# Designing a nanobody against TonB

The target is protein TonB from Pseudomonadota: MQHAFHRALNVAAIAAAMALSQPVFAGNPIKRVDPVYPAEAARAGTTGYVEVEYSVGPDGKVTDVSVVDAKPGRVFVAAAVKAVKQWEFAPGESHGKVKLEFKL

The starting nanobody, numbered sequentially along its chain, is: QVQLVESGGGLVQVGGSLRLSCVVSGSTIRNQQIGWYRQAPGKRREMVADIITDNYIDYAGSVKGRFTISRDNAKKTSYLQMNNVKPEDTGVYYCRLELKPAYWGQGTQVTVSS

This is the structural model for those sequences.
Amino acid sequence: MQHAFHRALNVAAIAAAMALSQPVFAGNPIKRVDPVYPAEAARAGTTGYVEVEYSVGPDGKVTDVSVVDAKPGRVFVAAAVKAVKQWEFAPGESHGKVKLEFKL
Amino acid sequence: QVQLVESGGGLVQVGGSLRLSCVVSGSTIRNQQIGWYRQAPGKRREMVADIITDNYIDYAGSVKGRFTISRDNAKKTSYLQMNNVKPEDTGVYYCRLELKPAYWGQGTQVTVSS
Repeated sequence: MQHAFHRALNVAAIAAAMALSQPVFAGNPIKRVDPVYPAEAARAGTTGYVEVEYSVGPDGKVTDVSVVDAKPGRVFVAAAVKAVKQWEFAPGESHGKVKLEFKL
Repeated sequence: QVQLVESGGGLVQVGGSLRLSCVVSGSTIRNQQIGWYRQAPGKRREMVADIITDNYIDYAGSVKGRFTISRDNAKKTSYLQMNNVKPEDTGVYYCRLELKPAYWGQGTQVTVSS
């Protein structure tokens, strides 16, 4: 089980200079919500992962989530997406990617 | 208050087509999980199609290739296009919006006749 003690330790996120128009990558979330393990998967002993990309709006909230990879196929995707949509980051637009592991 | 209202159900001949609509009021559907479920008499409600994200749509194996789910965020509406319907597609079709908590519509009856 993943636990939500990941905190934004520093705002050493790469500052995108306006002159270069580089994307801003999010650091660690300041609020992290753990995914809820799907009950059928827990009963069957199924483990896996979901890798997602996400956008962070000016208020630090997640605005978009896209699935990059998931195994097994669809088992964990809804749980992972629902969790990431509840994460919060430091204010300012940014983007991130994370691999959420589902282990029993 | 969030409400979901399904429409477009009715009688359809085997092999025919039908389009269901689910209009959502009281919430955006942009970036929200929204899907369609169905229930035949005496059976459990089952997922038919589910937009988890815009790039990840889940279909029940029994409808894949025949049904297409879509949405129009501006109209707050999800559609289920049902093509090549079969008798086993008969049932009440429900729209589901995954918020905290999930919201369901009242359902719309689809009956496939020979």

All structures and binding effects described here are computed predictions, and none has been measured.

## Candidate 1: I52F

Problem: The reference, meaning the best design so far, is at first the starting nanobody. How does the replacement I52F in its CDR2 fare?

Solution: The candidate ranks far worse, and the prediction finds no dependable way to place it on TonB. In the reference, binder I52 rests against V77, A78 and V81, a hydrophobic patch on a target helix. Phenylalanine is also hydrophobic, but its larger, rigid ring probably fits this surface poorly.

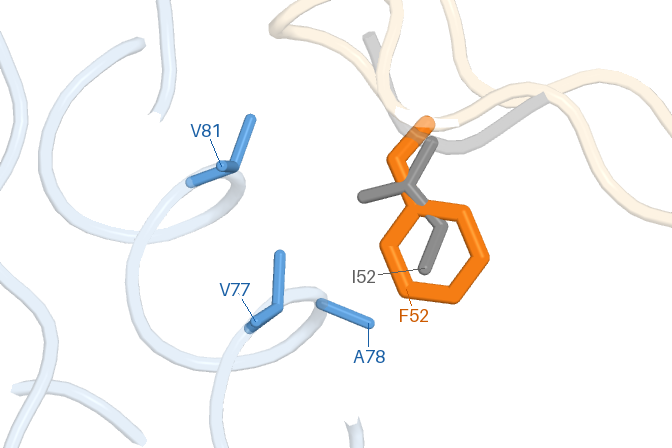
I52F is laid onto the reference pose near target V77, A78 and V81, with the old side chain gray, the new one orange and target residues blue. Only one of the repeated predictions is pictured each time, with dashes for its possible hydrogen bonds; the discussion ignores those that don't recur across predictions.

## Candidate 2: N55Y/Y56W

Problem: What happens when the binder's CDR2 receives N55Y/Y56W?

Solution: This candidate is expected to be a much weaker binder, with no reliable bound structure. Binder N55 normally lies against target S66 and hydrogen bonds to the backbone of V67. Binder Y56 touches target V67, R74 and V77 and hydrogen bonds to the backbone of G73 and R74. Larger rings may disrupt this arrangement, though neither replacement can be blamed individually.

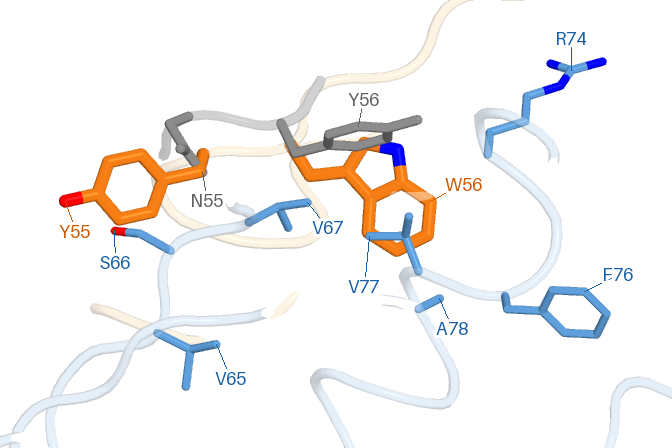
N55Y/Y56W is overlaid on the reference pose, with target S66, V67, R74 and V77 nearby.

## Candidate 3: Q33Y

Problem: How does Q33Y, in the binder's CDR1, compare with the reference?

Solution: It underperforms badly in silico, and its position on the target becomes uncertain. Binder Q33 only grazes target K85, so the loss of that contact hardly explains the result. One possibility is that tyrosine is too large for the space beside the target helix.

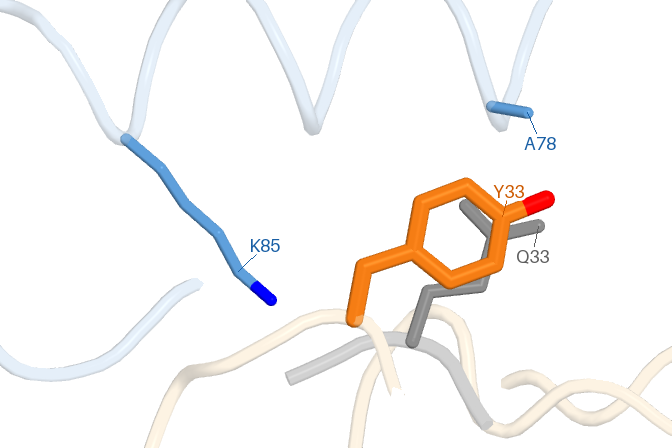
Q33Y is shown with target A78 and K85.

## Candidate 4: T53M

Problem: The binder's CDR2 takes the replacement T53M. Where does the candidate rank?

Solution: It ranks far below the reference and yields no trustworthy complex. Binder T53 sits against both V65 on a target strand and V81 on the helix. A short, branched side chain appears to suit this junction, whereas the longer methionine may hold the surfaces apart.

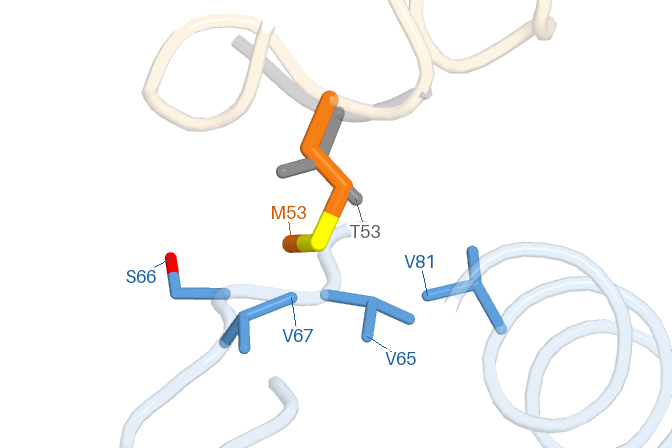
T53M is superimposed on the reference pose beside target V65, S66, V67 and V81.

## Candidate 5: Y56V

Problem: What is the predicted effect of Y56V in the binder's CDR2?

Solution: A much weaker binder is expected, and no convincing binding mode emerges. The Y56 ring reaches across target V67, R74 and V77, and the residue also hydrogen bonds to the backbone of the target loop. Valine has neither that reach nor a hydroxyl group. Together with the tryptophan candidate, this suggests that hydrophobic character alone is insufficient here.

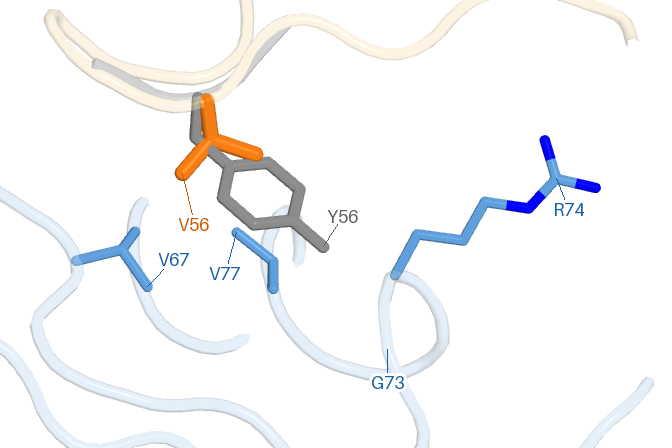
Y56V is laid onto the reference pose among target V67, G73, R74 and V77.

## Candidate 6: E98D

Problem: How does the binder respond to E98D in CDR3?

Solution: The candidate ranks much worse, with no settled placement on TonB. Binder E98 forms a salt bridge with K82 on the target helix. Aspartate keeps the negative charge but is one methylene shorter, so it may be unable to reach the lysine. Even a conservative replacement can be costly when distance matters.

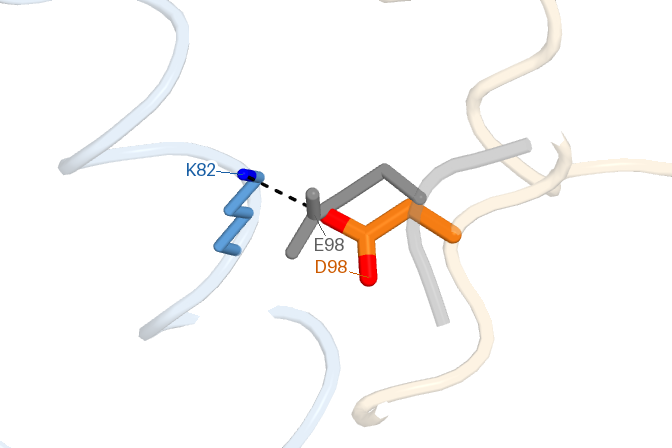
E98D is shown with target K82.

## Candidate 7: I52V/E98I

Problem: What follows from combining I52V in the binder's CDR2 with E98I in CDR3?

Solution: The pair underperforms by a wide margin in silico, leaving the bound structure unresolved. Valine offers less surface than binder I52 to target V77, A78 and V81. Isoleucine cannot reproduce the salt bridge from binder E98 to target K82. Either loss could matter, and this candidate does not separate them.

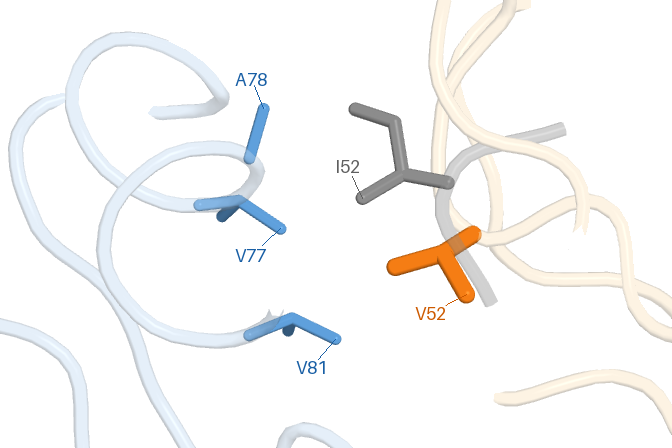
I52V, one of the two replacements, is shown with target V77, A78 and V81.

## Candidate 8: D58G

Problem: How does D58G, in the binder's CDR2, affect the ranking?

Solution: The candidate ranks better. Binder D58 lies against target R74 and forms a salt bridge with it, while G58 only brushes that arginine. Binder D50 now makes the salt bridge instead. Binder Q33 also comes to rest against target A78 and hydrogen bonds to its backbone, although binder Y56 loses its hydrogen bond to the R74 backbone.

Removing the side chain plausibly frees R74 to pair with D50 and lets the binder settle against the helix. D58G is carried forward into the new reference.

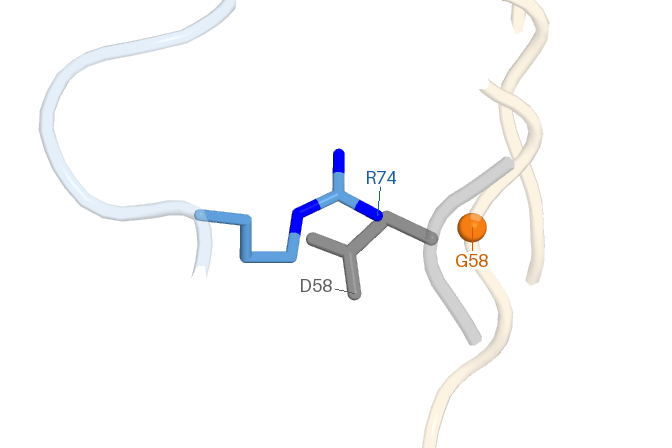
D58G is shown with target R74.

## Candidate 9: N31L/N55H

Problem: The binder receives N31L/N55H, in CDR1 and CDR2 respectively. How does it fare?

Solution: It is expected to bind far more weakly, and the prediction cannot position it reliably. Both asparagines hydrogen bond to the backbone of a target strand, binder N31 at T63 and binder N55 at V67. N31 also uses its own backbone to bond with target K85. Leucine has no polar side-chain group, and histidine presents its donor and acceptor in a different geometry. The strand contacts probably suffer, but each replacement's share is unknown.

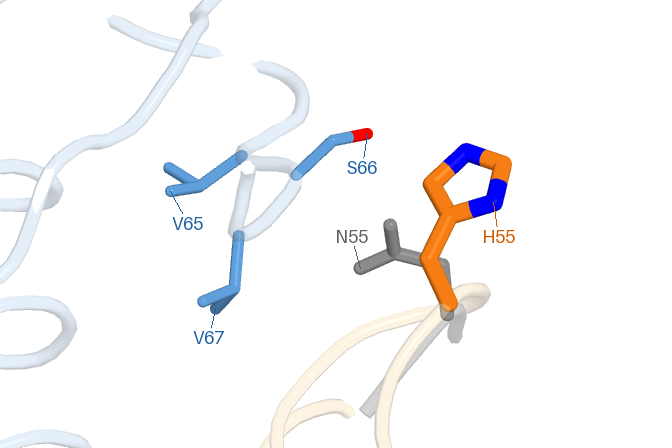
N55H, one of the two replacements, is overlaid on the reference pose beside target V65, S66 and V67.

## Candidate 10: D50L

Problem: What does D50L do in the binder's CDR2?

Solution: It ranks far worse than the reference, with no credible bound arrangement. Since D58G, binder D50 has been the salt-bridge partner of target R74. Leucine has a similar branched shape but no charge, so it likely leaves the arginine facing a nonpolar group.

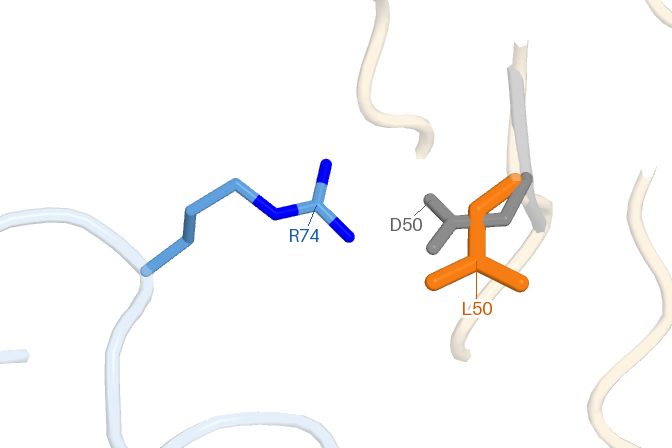
D50L is superimposed on the reference pose near target R74.

## Candidate 11: Q33H

Problem: How does the binder perform with Q33H in CDR1?

Solution: It outperforms the reference in silico. Binder Q33 touches target A78 and hydrogen bonds to its backbone, whereas H33 makes only light contact with target A78 and K85. These contacts do not explain the gain. Histidine's compact, polar ring may fit where the larger tyrosine does not, although tyrosine was tried before D58G. Q33H joins D58G in the reference.

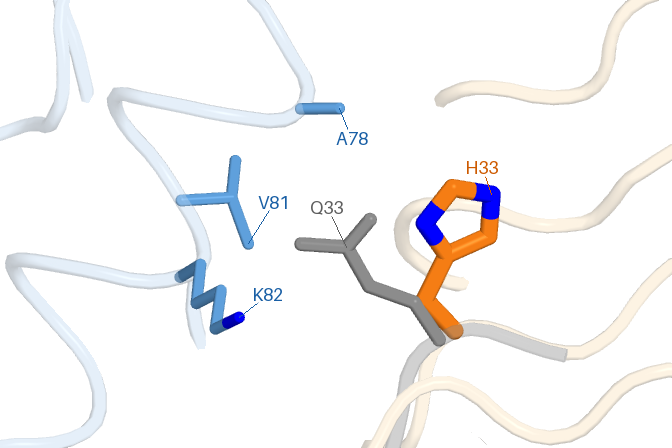
Q33H is shown with target A78, V81 and K82.

## Candidate 12: D50F

Problem: What is the outcome of D50F in the binder's CDR2?

Solution: Predicted binding is much weaker, and the complex is poorly defined. An aromatic ring can stack against arginine, but there is no sign that this compensates for the salt bridge between binder D50 and target R74. As with leucine, the missing charge is a likely cause.

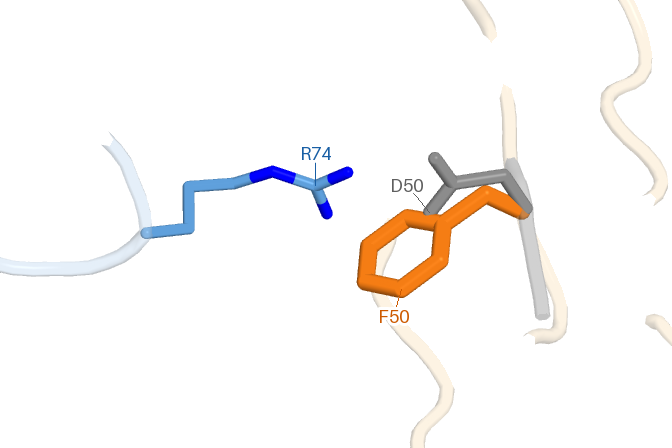
D50F is laid onto the reference pose near target R74.

## Candidate 13: K100E/P101S

Problem: Where does the candidate rank with K100E/P101S in the binder's CDR3?

Solution: It ranks better than the reference. Binder K100 has only a glancing contact with target K82, while E100 hydrogen bonds to that lysine through its own backbone. Neither P101 nor S101 of the binder touches the target consistently.

Reversing the charge may ease repulsion near K82, although E100 forms no salt bridge, and replacing proline may let the loop adjust. Neither replacement is tested alone, so the credit belongs to the pair. Both enter the reference, alongside Q33H/D58G.

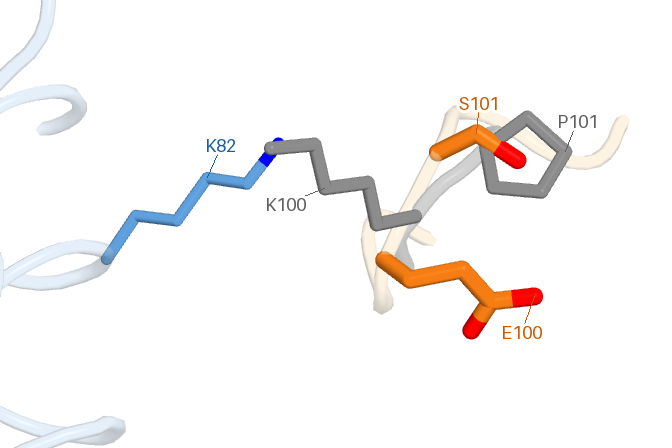
K100E/P101S is shown with target K82.

## Candidate 14: D50N/Y56K

Problem: What is predicted for D50N/Y56K, both in the binder's CDR2?

Solution: The candidate underperforms severely in silico and has no dependable docked structure. Asparagine keeps the size of binder D50 but lacks the charge for a salt bridge with target R74. Lysine removes the binder Y56 ring from target V67, R74 and V77 and brings a positive charge near the arginine. Both changes look unfavorable, but their effects cannot be separated.

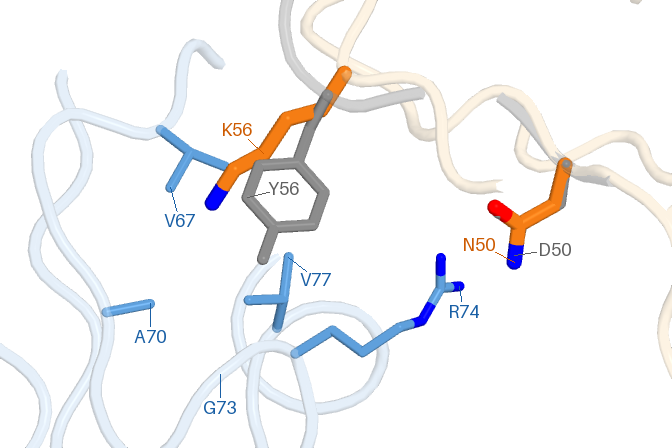
D50N/Y56K is overlaid on the reference pose among target V67, G73, R74 and V77.

## Candidate 15: D50G

Problem: How does D50G in the binder's CDR2 compare with the reference?

Solution: It ranks far worse, and where it would sit on TonB is unclear. Glycine removes the carboxylate that pairs with target R74 and adds no bulk, so crowding cannot account for every loss at binder position 50. Unlike with D58G, there appears to be no other acid ready to take over the salt bridge.

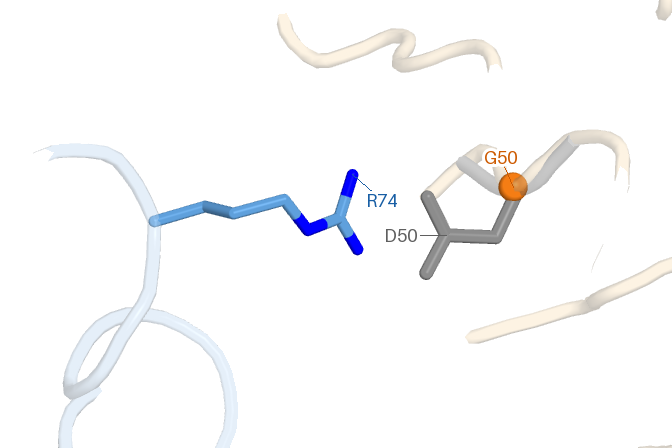
D50G is superimposed on the reference pose near target R74.

## Candidate 16: D50Y

Problem: The binder's CDR2 now takes D50Y. What is the result?

Solution: The candidate is expected to be a far weaker binder, without a well-supported bound structure. Tyrosine can hydrogen bond, but its hydroxyl is neutral and lies much farther from the backbone than the carboxylate of binder D50. It seems unable to stand in as the partner of target R74.

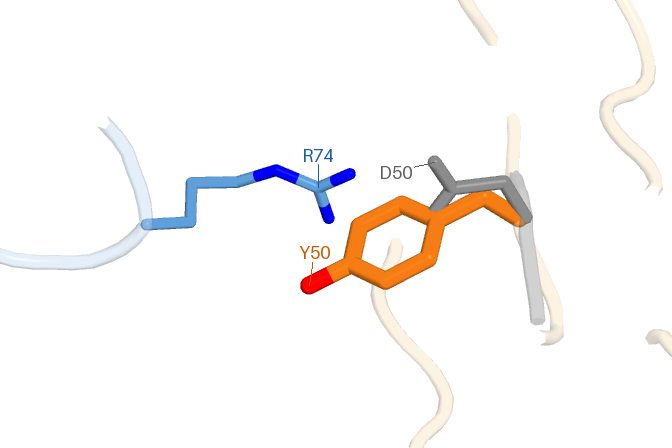
D50Y is laid onto the reference pose near target R74.

## Candidate 17: G58L

Problem: What effect does G58L have in the binder's CDR2?

Solution: It ranks worse than the reference. Binder L58 presses against target R74, which G58 only skims. Binder Y56 gains a hydrogen bond to the backbone of target G73 but no longer rests against R74, and the salt bridge from binder D50 disappears. With either aspartate or leucine at position 58, R74 contacts that side chain and does not pair with D50. This suggests that glycine helps by leaving room.

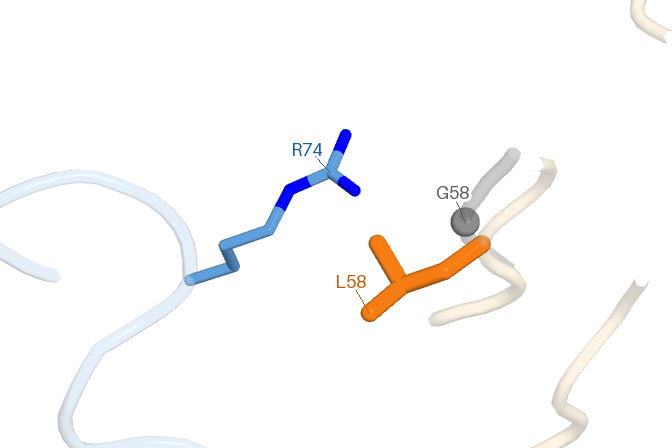
G58L is shown with target R74.

## Candidate 18: D50I

Problem: How does the binder fare with D50I in CDR2?

Solution: It underperforms heavily in silico, and no reliable complex is predicted. Isoleucine cannot form the salt bridge that binder D50 makes with target R74. Every residue tried in place of this aspartate is uncharged, and all those candidates rank far worse, which points to the negative charge as the feature that matters.

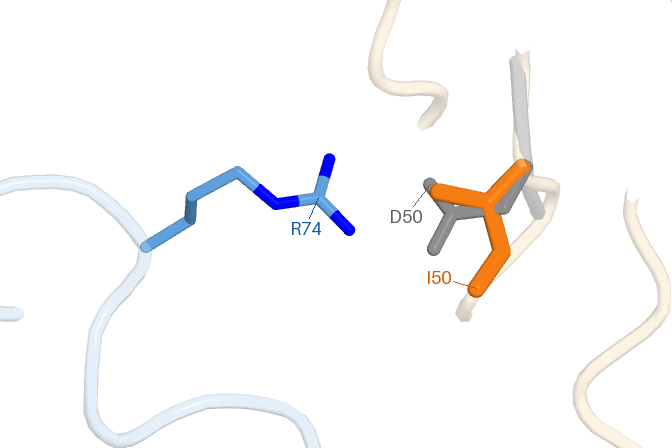
D50I is overlaid on the reference pose near target R74.

## The final design

The best design is candidate 13, which carries Q33H/D58G/K100E/P101S. It ranks far better than the starting nanobody, and its interface is predicted with confidence.

Its sequence is: QVQLVESGGGLVQVGGSLRLSCVVSGSTIRNQHIGWYRQAPGKRREMVADIITDNYIGYAGSVKGRFTISRDNAKKTSYLQMNNVKPEDTGVYYCRLELESAYWGQGTQVTVSS

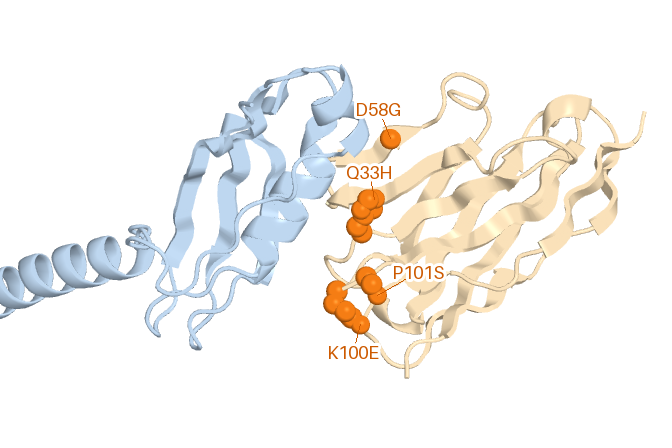
The whole final complex is shown with the target pale blue, the binder pale orange and the side chains of Q33H/D58G/K100E/P101S as orange spheres.

## What TonB wants from a binder

The predictions favor a closely fitted hydrophobic center in the binder's CDR2. I52 covers target V77, A78 and V81, T53 meets target V65 and V81, and the Y56 ring spans target V67, R74 and V77. Larger side chains at 52 and 53, and valine at 56, are best avoided.

Around this center, the modelled interface relies on polar amides. Binder N31 hydrogen bonds to target T63, D64 and K85, binder Q32 to target K85, and binder N55 to the backbone of target V67. The evidence for keeping the asparagines rests on these contacts and on paired replacements. At binder position 33, histidine is favored over glutamine, and tyrosine fares badly.

The predictions also favor well-placed acids facing the target's positive charges. Target R74 pairs with binder D50, with G58 apparently leaving it room. Target K82 pairs with binder E98 and also bonds to the backbone of binder E100, which is favored together with S101. Avoid removing the charge at 50, shortening the acid at 98 or restoring bulk at 58.